The target is an SCP2 domain-containing protein from Patulibacter.

Target sequence: MESECSTPDERAPVDEAPVGVDGPIGIFARRVAAGLTHPEAAERLAQADVRALIEVTDVPDATVALLLDREPPRVVVGAILDEEPTVRLYLTAADLDGMLDQGTHLPMAILAGEVRFEGAVRKLLRVLPILRGAVGELEAGGAAGA

Starting minibinder: GEIDFSGLSERELVAFIILLIYLIGEDDVADALANDEDFEKIIDYVENNEEEKLVELLAEILGESKEEVDRRIREIAEKVKARR

Here is the predicted structure of the unmutated complex.
């Protein structure tokens, strides 16, 4: 039986942009996942029915799914969801970089229309503080390979 | 304080509430996520135009006077309105 470490992605006919674990989306996903090991917060989020899909609009196939309605919650890079997301967030690579550098501008970016959302406001409000929290756990800039 | 919360667009409401949560600070954000009651109260008070209750709650959380909290809330509201 062959094992695959990632979800199947039939929407991308060629694996052109493995923006994977070495890029900003992978760093972001790992930081969010590490923050979600907080047991009391994870249990409450599982009951809130939050499935967030974060799309990086200017990078092909760059998505992160926050499956906060699971126990334990899951963060999946490049996911195709079997269930519809209850919240969608659309951001640019620059927005993502800003979050990773501790310069979160999410409220202002939403006001400016640079970050767009879809879904119930109460669910979005559960997601945004988690995204900010992940910024504070960015690993030091020890460069791999430089 | 002359903020009619019922007049905020969805984007303005989201930004305003998140900025209120950020006012509490990083440690308090984690506590707010763990303390579902405070998180829901903040949202409820904004949605129902309960400004005095919001000021009282935030003053209690921050350990600040109501006058100081009211001023900080007004600063946030002005930032949100200025981006219109």
């Amino acid at each position: 039986m062959e094992s695959e470490c990632s979800t199947p992605d039939e929407r991308a006919p060629v694996d052109e942009a493995p923006v994977g674990v070495d890029g900003p989306i992978g760093i972001f996903a790992r930081r969010v996942a590490a923050g979600l090991t907080h047991p009391e917060a994870a249990e409450r989020l599982a009951q809130a029915d939050v499935r967030a899909l974060i799309e990086v609009t200017d990078v092909p196939d760059a998505t992160v799914a926050l499956l906060l309605d699971r126990e334990p919650p899951r963060v999946v890079v490049g996911a195709i969801l079997d269930e519809e997301p209850t919240v969608r967030l659309y951001l640019t690579a620059a927005d993502l970089d800003g979050m990773l550098d501790q310069g979160t501008h999410l409220p202002m970016a939403i006001l400016a229309g640079e970050v767009r959302f879809e879904g119930a406001v109460r669910k979005l409000l559960r997601v945004l503080p988690i995204l900010r929290g992940a910024v504070g756990e960015l690993e030091a800039g020890g460069a791999a390979g430089a | 304080g002359e903020i009619d919360f019922s007049g905020l667009s969805e984007r303005e409401l989201v930004a305003f509430i998140i900025l209120l949560i950020y006012l509490i600070g990083e440690d308090d954000v984690a506590d707010a996520l763990a303390n579902d009651e405070d998180f829901e109260k903040i949202i409820d008070y904004v949605e129902n135009n309960e400004e005095e209750k919001l000021v009282e709650l935030l003053a209690e959380i921050l350990g600040e006077s109501k006058e100081e909290v009211d001023r900080r809330i007004r600063e946030i509201a002005e930032k949100v309105k200025a981006r219109r």

All structures and binding effects described here are computed predictions, not measurements.

What happens if the starting binder, our first template, takes methionine in place of Val14 and glutamine in place of Glu40? The modelled interface deteriorates sharply, leaving no reliable binding pose. Val14, in the first helix, sat against the target's Phe117, Val121, Leu124 and Leu125, while Glu40, in the second, formed salt bridges with its Arg122 and Arg126. Methionine may be too long for that hydrophobic patch, and glutamine lacks the charge for the bridges.

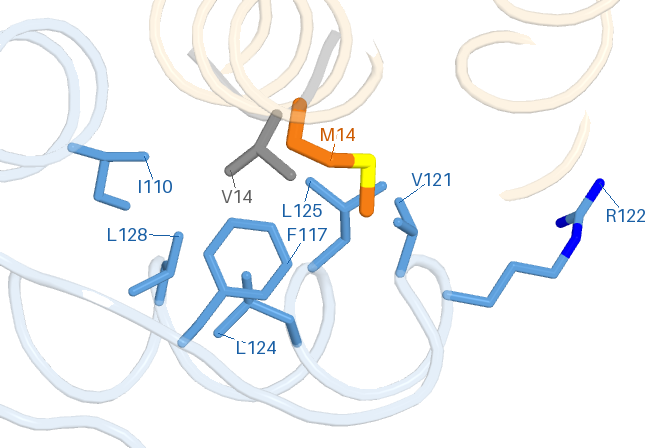
Methionine in place of Val14, overlaid on the earlier pose near Phe117, Val121 and Leu125, with the old side chain gray, the new one orange and target residues blue. Dashes in these pictures mark polar contacts in a single prediction; the text goes by what most predictions agree on, which may be fewer bonds.

How about phenylalanine in place of Glu10 and leucine in place of Arg11, both in the first helix? The modelled interface deteriorates greatly, and the binder's placement becomes uncertain. Glu10 rested on the target's Phe117 and Val121, and Arg11 brushed its Ile110, Leu111, Gly113 and Phe117. Hydrophobic swaps look reasonable beside such neighbours, so the contacts leave this result unexplained.

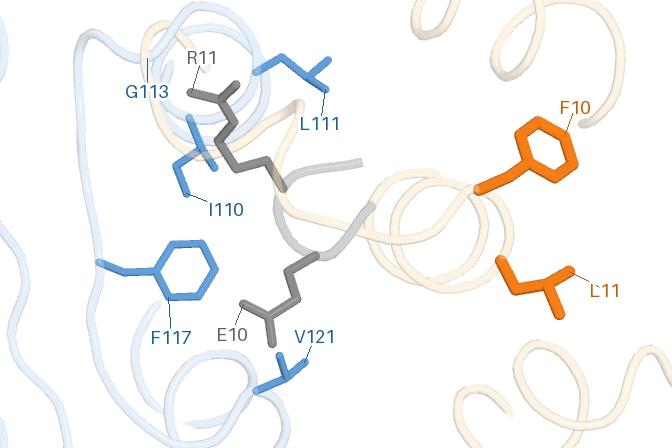
Phenylalanine in place of Glu10 and leucine in place of Arg11, overlaid on the earlier pose near the target's Ile110, Phe117 and Val121.

What follows from threonine in place of Arg11 and alanine in place of Val80? The modelled interface deteriorates steeply, with no dependable pose. Both swaps shorten side chains near the target's Leu111, which Val80 touched from the fourth helix, so they may leave that leucine poorly covered.

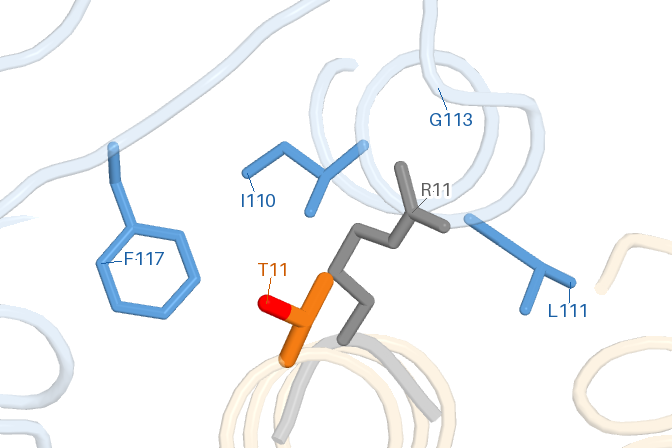
Threonine in place of Arg11, beside the target's Ile110, Leu111 and Phe117.

What does glutamate in place of Tyr22 do, together with lysine in place of Arg83? The modelled interface improves, and this design becomes the template. In the first helix, Tyr22 leaned on the target's Pro107 and Arg132, whereas Glu22 makes a salt bridge with Arg132 and a hydrogen bond to His105. In the fourth helix, Lys83 touches the target's Met108 and Leu111 just as arginine did. Elsewhere, the binder's Asp36 gains a salt bridge with the target's Arg44. The new polar contacts are a plausible cause, though neither swap is tested alone.

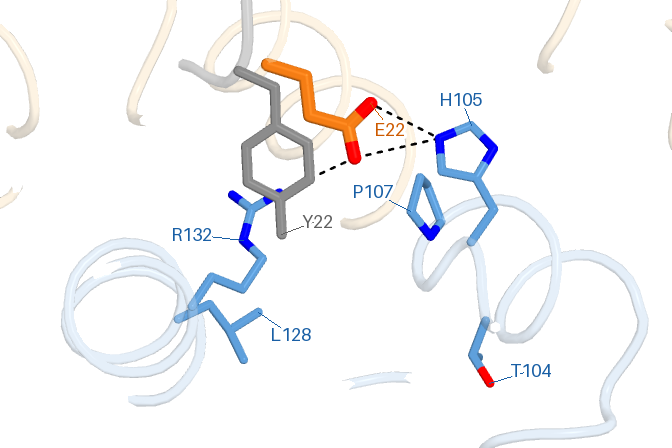
Glutamate in place of Tyr22, near the target's His105, Pro107 and Arg132.

How does the second helix respond to leucine in place of Glu40 and valine in place of Ile43? The modelled interface deteriorates. Val43 keeps isoleucine's contacts with the target's Arg122 and Leu125, but Leu40 merely grazes Arg122, where glutamate paired with both Arg122 and Arg126. The binder's Asp36 also loses its bridge to the target's Arg44. Weaker charge pairing is the likely cost.

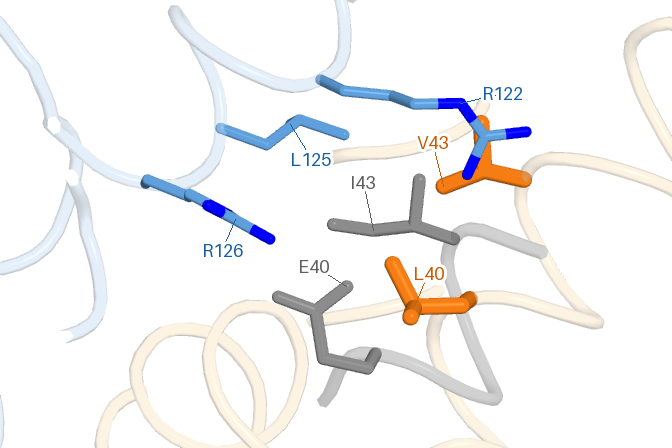
Leucine in place of Glu40 and valine in place of Ile43, by the target's Arg122, Leu125 and Arg126.

What if the first helix carries leucine in place of Glu10 and arginine in place of Glu22? The modelled interface deteriorates severely, and no clear pose emerges. Leucine removes an acid that lay against the target's Phe117 and Val121. Arginine puts a positive charge where Glu22 engaged the target's His105 and Arg132, probably turning attraction into repulsion.

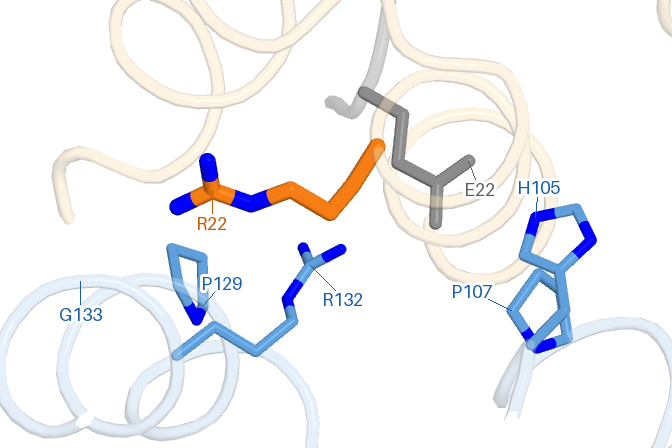
Arginine in place of Glu22, overlaid on the earlier pose near the target's His105 and Arg132.

What comes of histidine in place of Ile18 and asparagine in place of Asp28? A large deterioration of the modelled interface follows, with the pose left in doubt. Ile18, in the first helix, nestled among the target's Leu106, Pro107, Leu125 and Leu128, an awkward setting for a polar ring. Asparagine removes a loop charge close to the target's similarly charged Glu137, but any benefit is hidden.

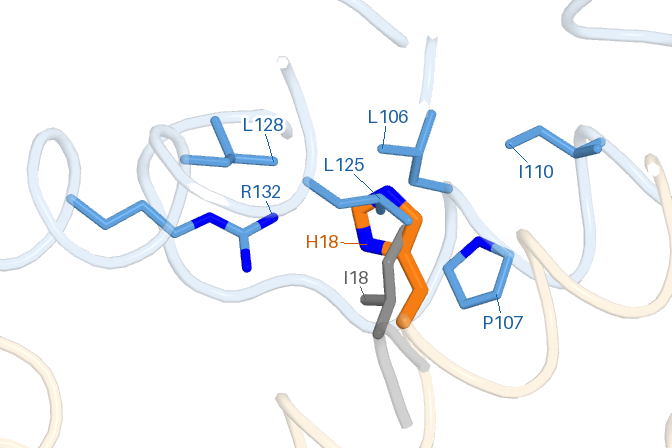
Histidine in place of Ile18, among the target's Leu106, Pro107, Leu125 and Leu128.

And phenylalanine in place of Arg11, with threonine in place of Val29? The modelled interface deteriorates heavily, and the binder has no settled position. In this template Arg11 lies against the target's Ile110. Val29, in the second helix, touched the target's Gly133 and Glu137 and made a backbone hydrogen bond to the latter. Threonine has a similar shape but adds polarity, and either swap could be responsible.

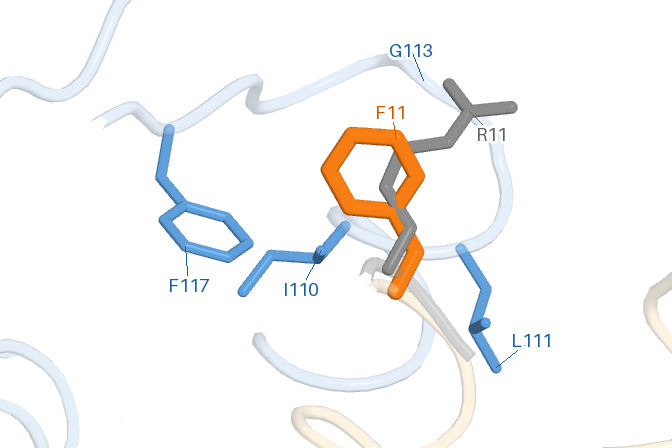
Phenylalanine in place of Arg11, near the target's Ile110, Leu111 and Phe117.

How does phenylalanine in place of Arg11 fare beside leucine in place of Ala15? Again the modelled interface deteriorates sharply, without a credible pose. Ala15 fitted against the target's Pro107 and Leu111 from the first helix, and leucine may be too bulky there. The recurring phenylalanine is also a suspect.

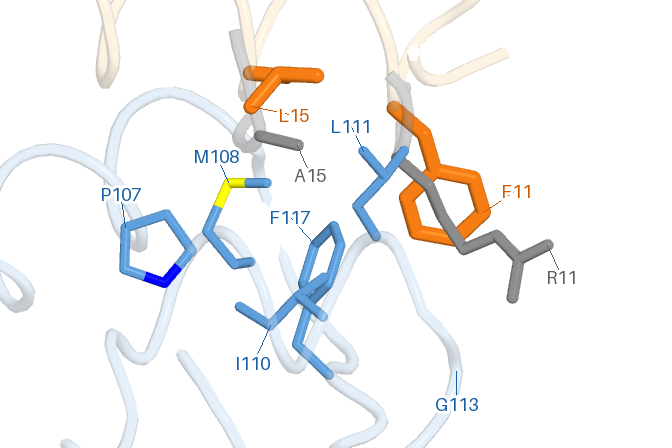
Phenylalanine in place of Arg11 and leucine in place of Ala15, near the target's Pro107, Ile110 and Leu111.

What if phenylalanine in place of Arg11 is paired with tyrosine in place of Val14? The modelled interface deteriorates greatly, and no pose can be trusted. Val14 met the target's Phe117 and Val121, and aromatic rings on neighbouring helical turns may crowd that surface. Every design that replaces Arg11 has fared badly, although always with a second swap present.

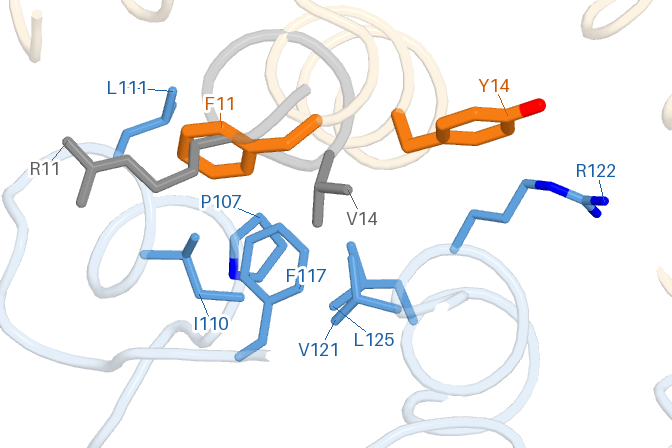
Phenylalanine in place of Arg11 and tyrosine in place of Val14, near the target's Ile110, Phe117 and Val121.

What is the effect of lysine in place of Asp27 and proline in place of Asp44? The modelled interface deteriorates. Asp27, in a loop, only skimmed the target's Glu137 and Ala146, and lysine finds no lasting partner. Pro44 gives up aspartate's salt bridge with the target's Arg122 and may distort the second helix, where Asp36 loses its bridge to the target's Arg44.

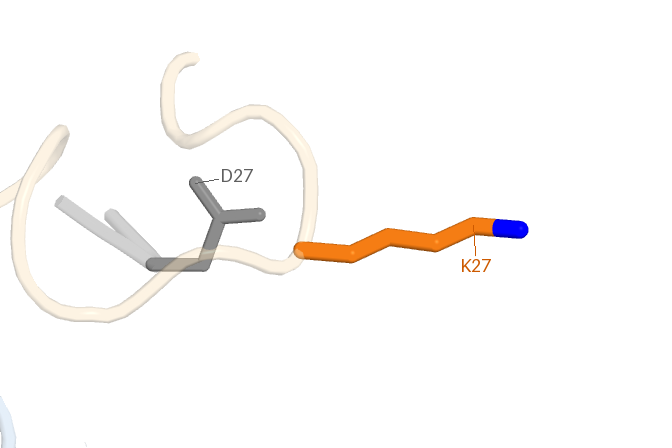
Lysine in place of Asp27, with the old binder overlaid on the new pose and no target residue near enough to draw.

How about valine in place of Glu12 and leucine in place of Asp28? The modelled interface deteriorates steeply, leaving the pose unresolved. Glu12 lay against the target's Leu111, and branched valine is less suited to the first helix. Neither neutral replacement for Asp28 has brought a visible gain, despite removing a like charge near the target's Glu137.

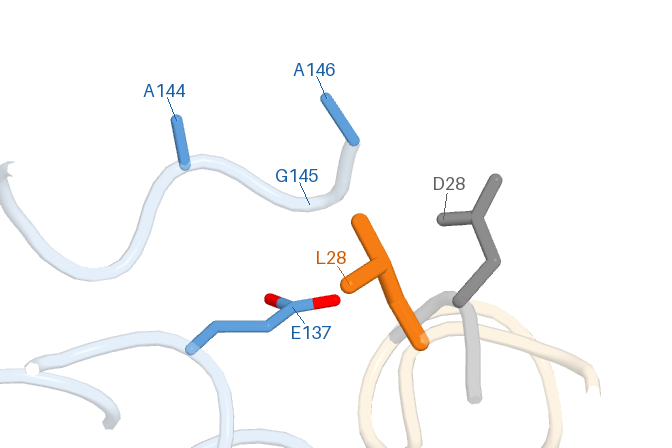
Leucine in place of Asp28, overlaid on the earlier pose near the target's Glu137 and Ala146.

What happens with leucine in place of Glu12 and valine in place of Ala30? The modelled interface deteriorates severely, with no convincing placement. Leucine suits both a helix and the target's neighbouring Leu111, and Ala30, in the second helix, had no stable target contact. The contacts offer no clear explanation, though both designs lacking Glu12 fare poorly.

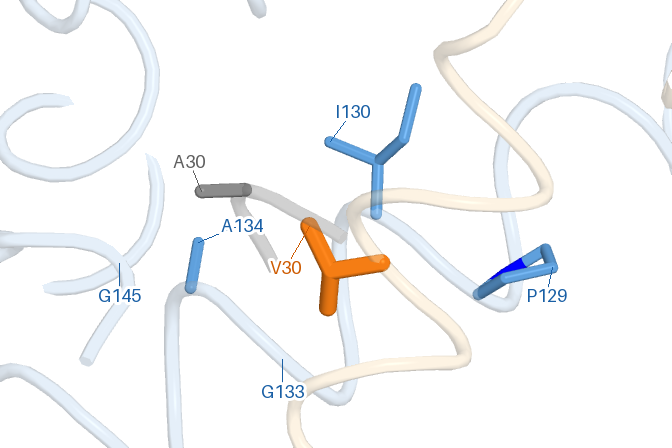
Valine in place of Ala30, overlaid on the earlier pose near the target's Ile130, Gly133 and Ala134.

Where do lysine in place of Ala15 and aspartate in place of Glu40 lead? They bring a large deterioration of the modelled interface and an unreliable pose. Aspartate keeps the charge that paired with the target's Arg122 and Arg126, though with less reach. Lysine seems more disruptive, placing a long, charged side chain where alanine fitted against the target's Pro107 and Leu111.

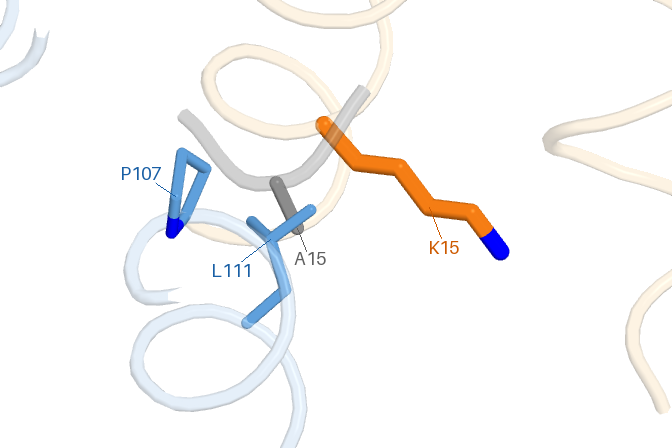
Lysine in place of Ala15, beside the target's Pro107 and Leu111.

What about methionine in place of Ile18 and glutamate in place of Ala30? The modelled interface improves, making this design the new template. Met18 retains contact with the target's Leu106, Pro107 and Leu125 but leaves Leu128, while Glu30 only brushes its Glu137, where alanine had no steady partner. Flexible, hydrophobic methionine may settle more comfortably, but the contacts do not reveal which swap helps.

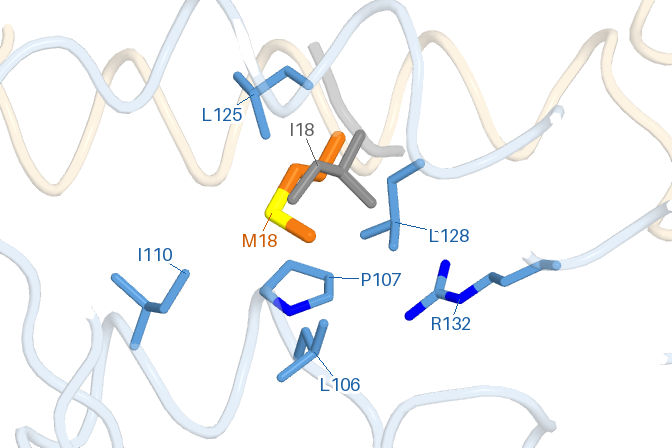
Methionine in place of Ile18, among the target's Leu106, Pro107, Leu125 and Leu128.

How do aspartate in place of Glu40 and arginine in place of Lys83 compare? The modelled interface is essentially unchanged, and the template stays. Both swaps preserve charge and contacts: Asp40 bridges to the target's Arg126, and Arg83 rests on its Leu111. This tolerance suggests that Lys15 caused the earlier trouble, and that Glu22 mattered more than Lys83 in their shared gain.

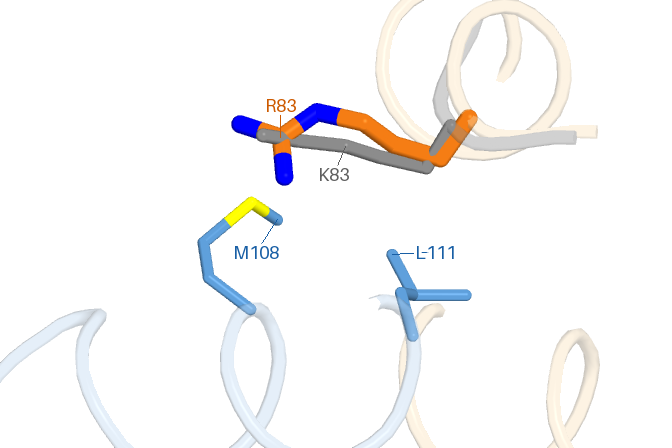
Arginine in place of Lys83, next to the target's Met108 and Leu111.

What results from tyrosine in place of Met18 and serine in place of Asp36? The modelled interface deteriorates. Tyr18 keeps the target's Pro107, trades Leu106 and Leu125 for Leu128 and Pro129, and hydrogen-bonds to Arg132. In the second helix, Ser36 loses aspartate's contact with the target's Ile130 and its salt bridges with Arg44 and Arg126. These losses probably outweigh the new hydrogen bond.

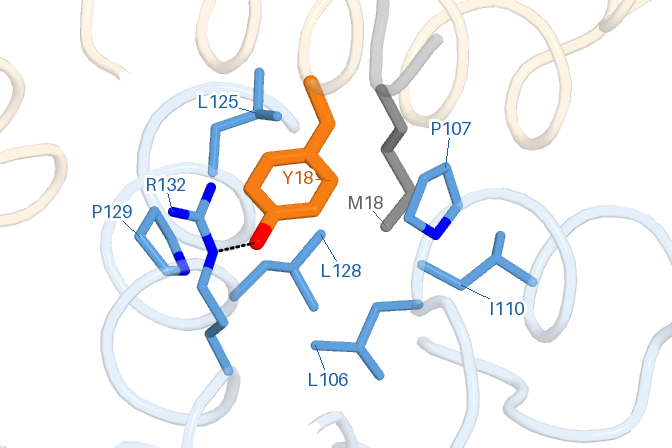
Tyrosine in place of Met18, near the target's Pro107, Leu128, Pro129 and Arg132.

What do aspartate in place of Glu10 and phenylalanine in place of Val14 produce? The modelled interface deteriorates greatly. Asp10 touches the target's Val121 instead of Phe117, while Phe14 adds Ile110 and Leu124 to valine's contacts with Phe117, Val121 and Leu125. More contact need not mean a better fit: the ring may crowd the site, in keeping with the other enlargements of Val14, though Asp10 may contribute.

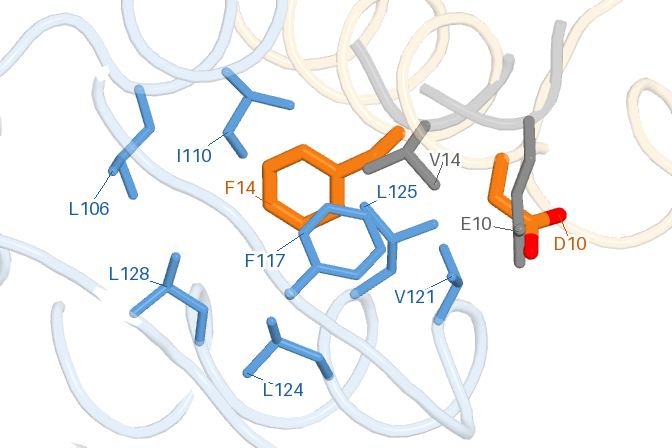
Aspartate in place of Glu10 and phenylalanine in place of Val14, near the target's Ile110, Phe117, Val121 and Leu125.

What if the second helix takes arginine in place of Glu30 and leucine in place of Glu40? The modelled interface deteriorates. Neither new residue holds a target contact, so the light touch on the target's Glu137 and the salt bridge with its Arg126 both disappear. The binder's Met18 also slips off the target's Leu125. As before, losing the acid at position 40 is a likely cause.

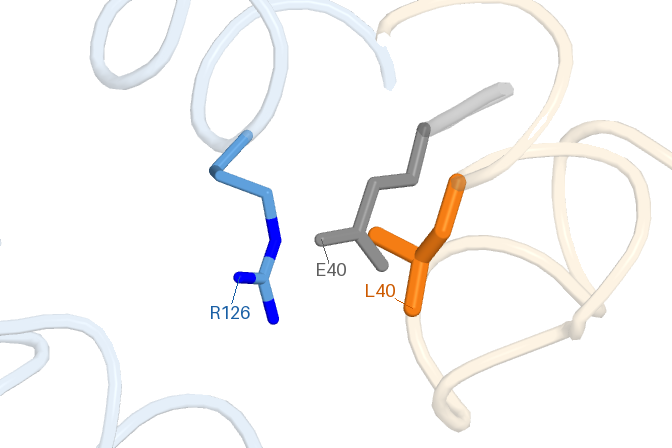
Leucine in place of Glu40, beside the target's Arg126.

The best design overall carries methionine in place of Ile18, glutamate in place of Tyr22, glutamate in place of Ala30 and lysine in place of Arg83. Its modelled interface is confidently placed and much improved over the start.

Final sequence: GEIDFSGLSERELVAFIMLLIELIGEDDVEDALANDEDFEKIIDYVENNEEEKLVELLAEILGESKEEVDRRIREIAEKVKAKR

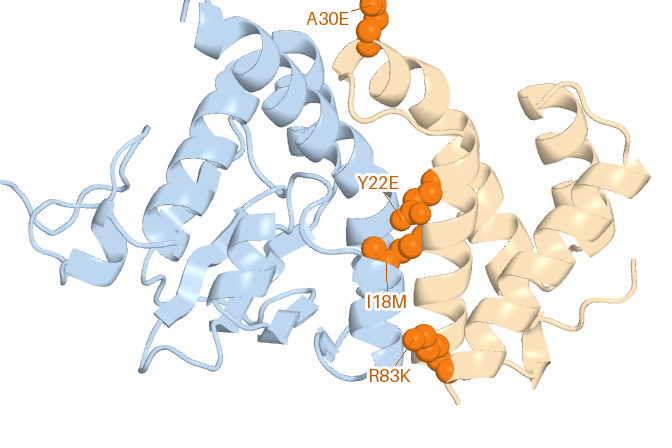
The final complex, with the target pale blue, the binder pale orange and the side chains that differ from the start as orange spheres.

The predictions favor a closely fitted hydrophobic face on the binder's first helix: compact Val14 against the target's Phe117, Val121 and Leu125, small Ala15 against Pro107 and Leu111, and flexible Met18 against Leu106, Pro107 and Leu125. From the fourth helix, Val80 and either lysine or arginine at position 83 help cover the target's Leu111.

Around this face, they favor acids: Glu22 by the target's His105 and Arg132, Asp36 by Arg44 and Arg126, glutamate or aspartate at position 40 by Arg126, and the unvaried Glu47 by Arg122. Since the swaps came in pairs, individual effects remain inferred, but the modelled results argue against enlarging binder positions 14 or 15, putting polar rings at 18, removing the acids at 22, 36, 40 or 44, or replacing Glu10, Arg11 and Glu12 with hydrophobic residues.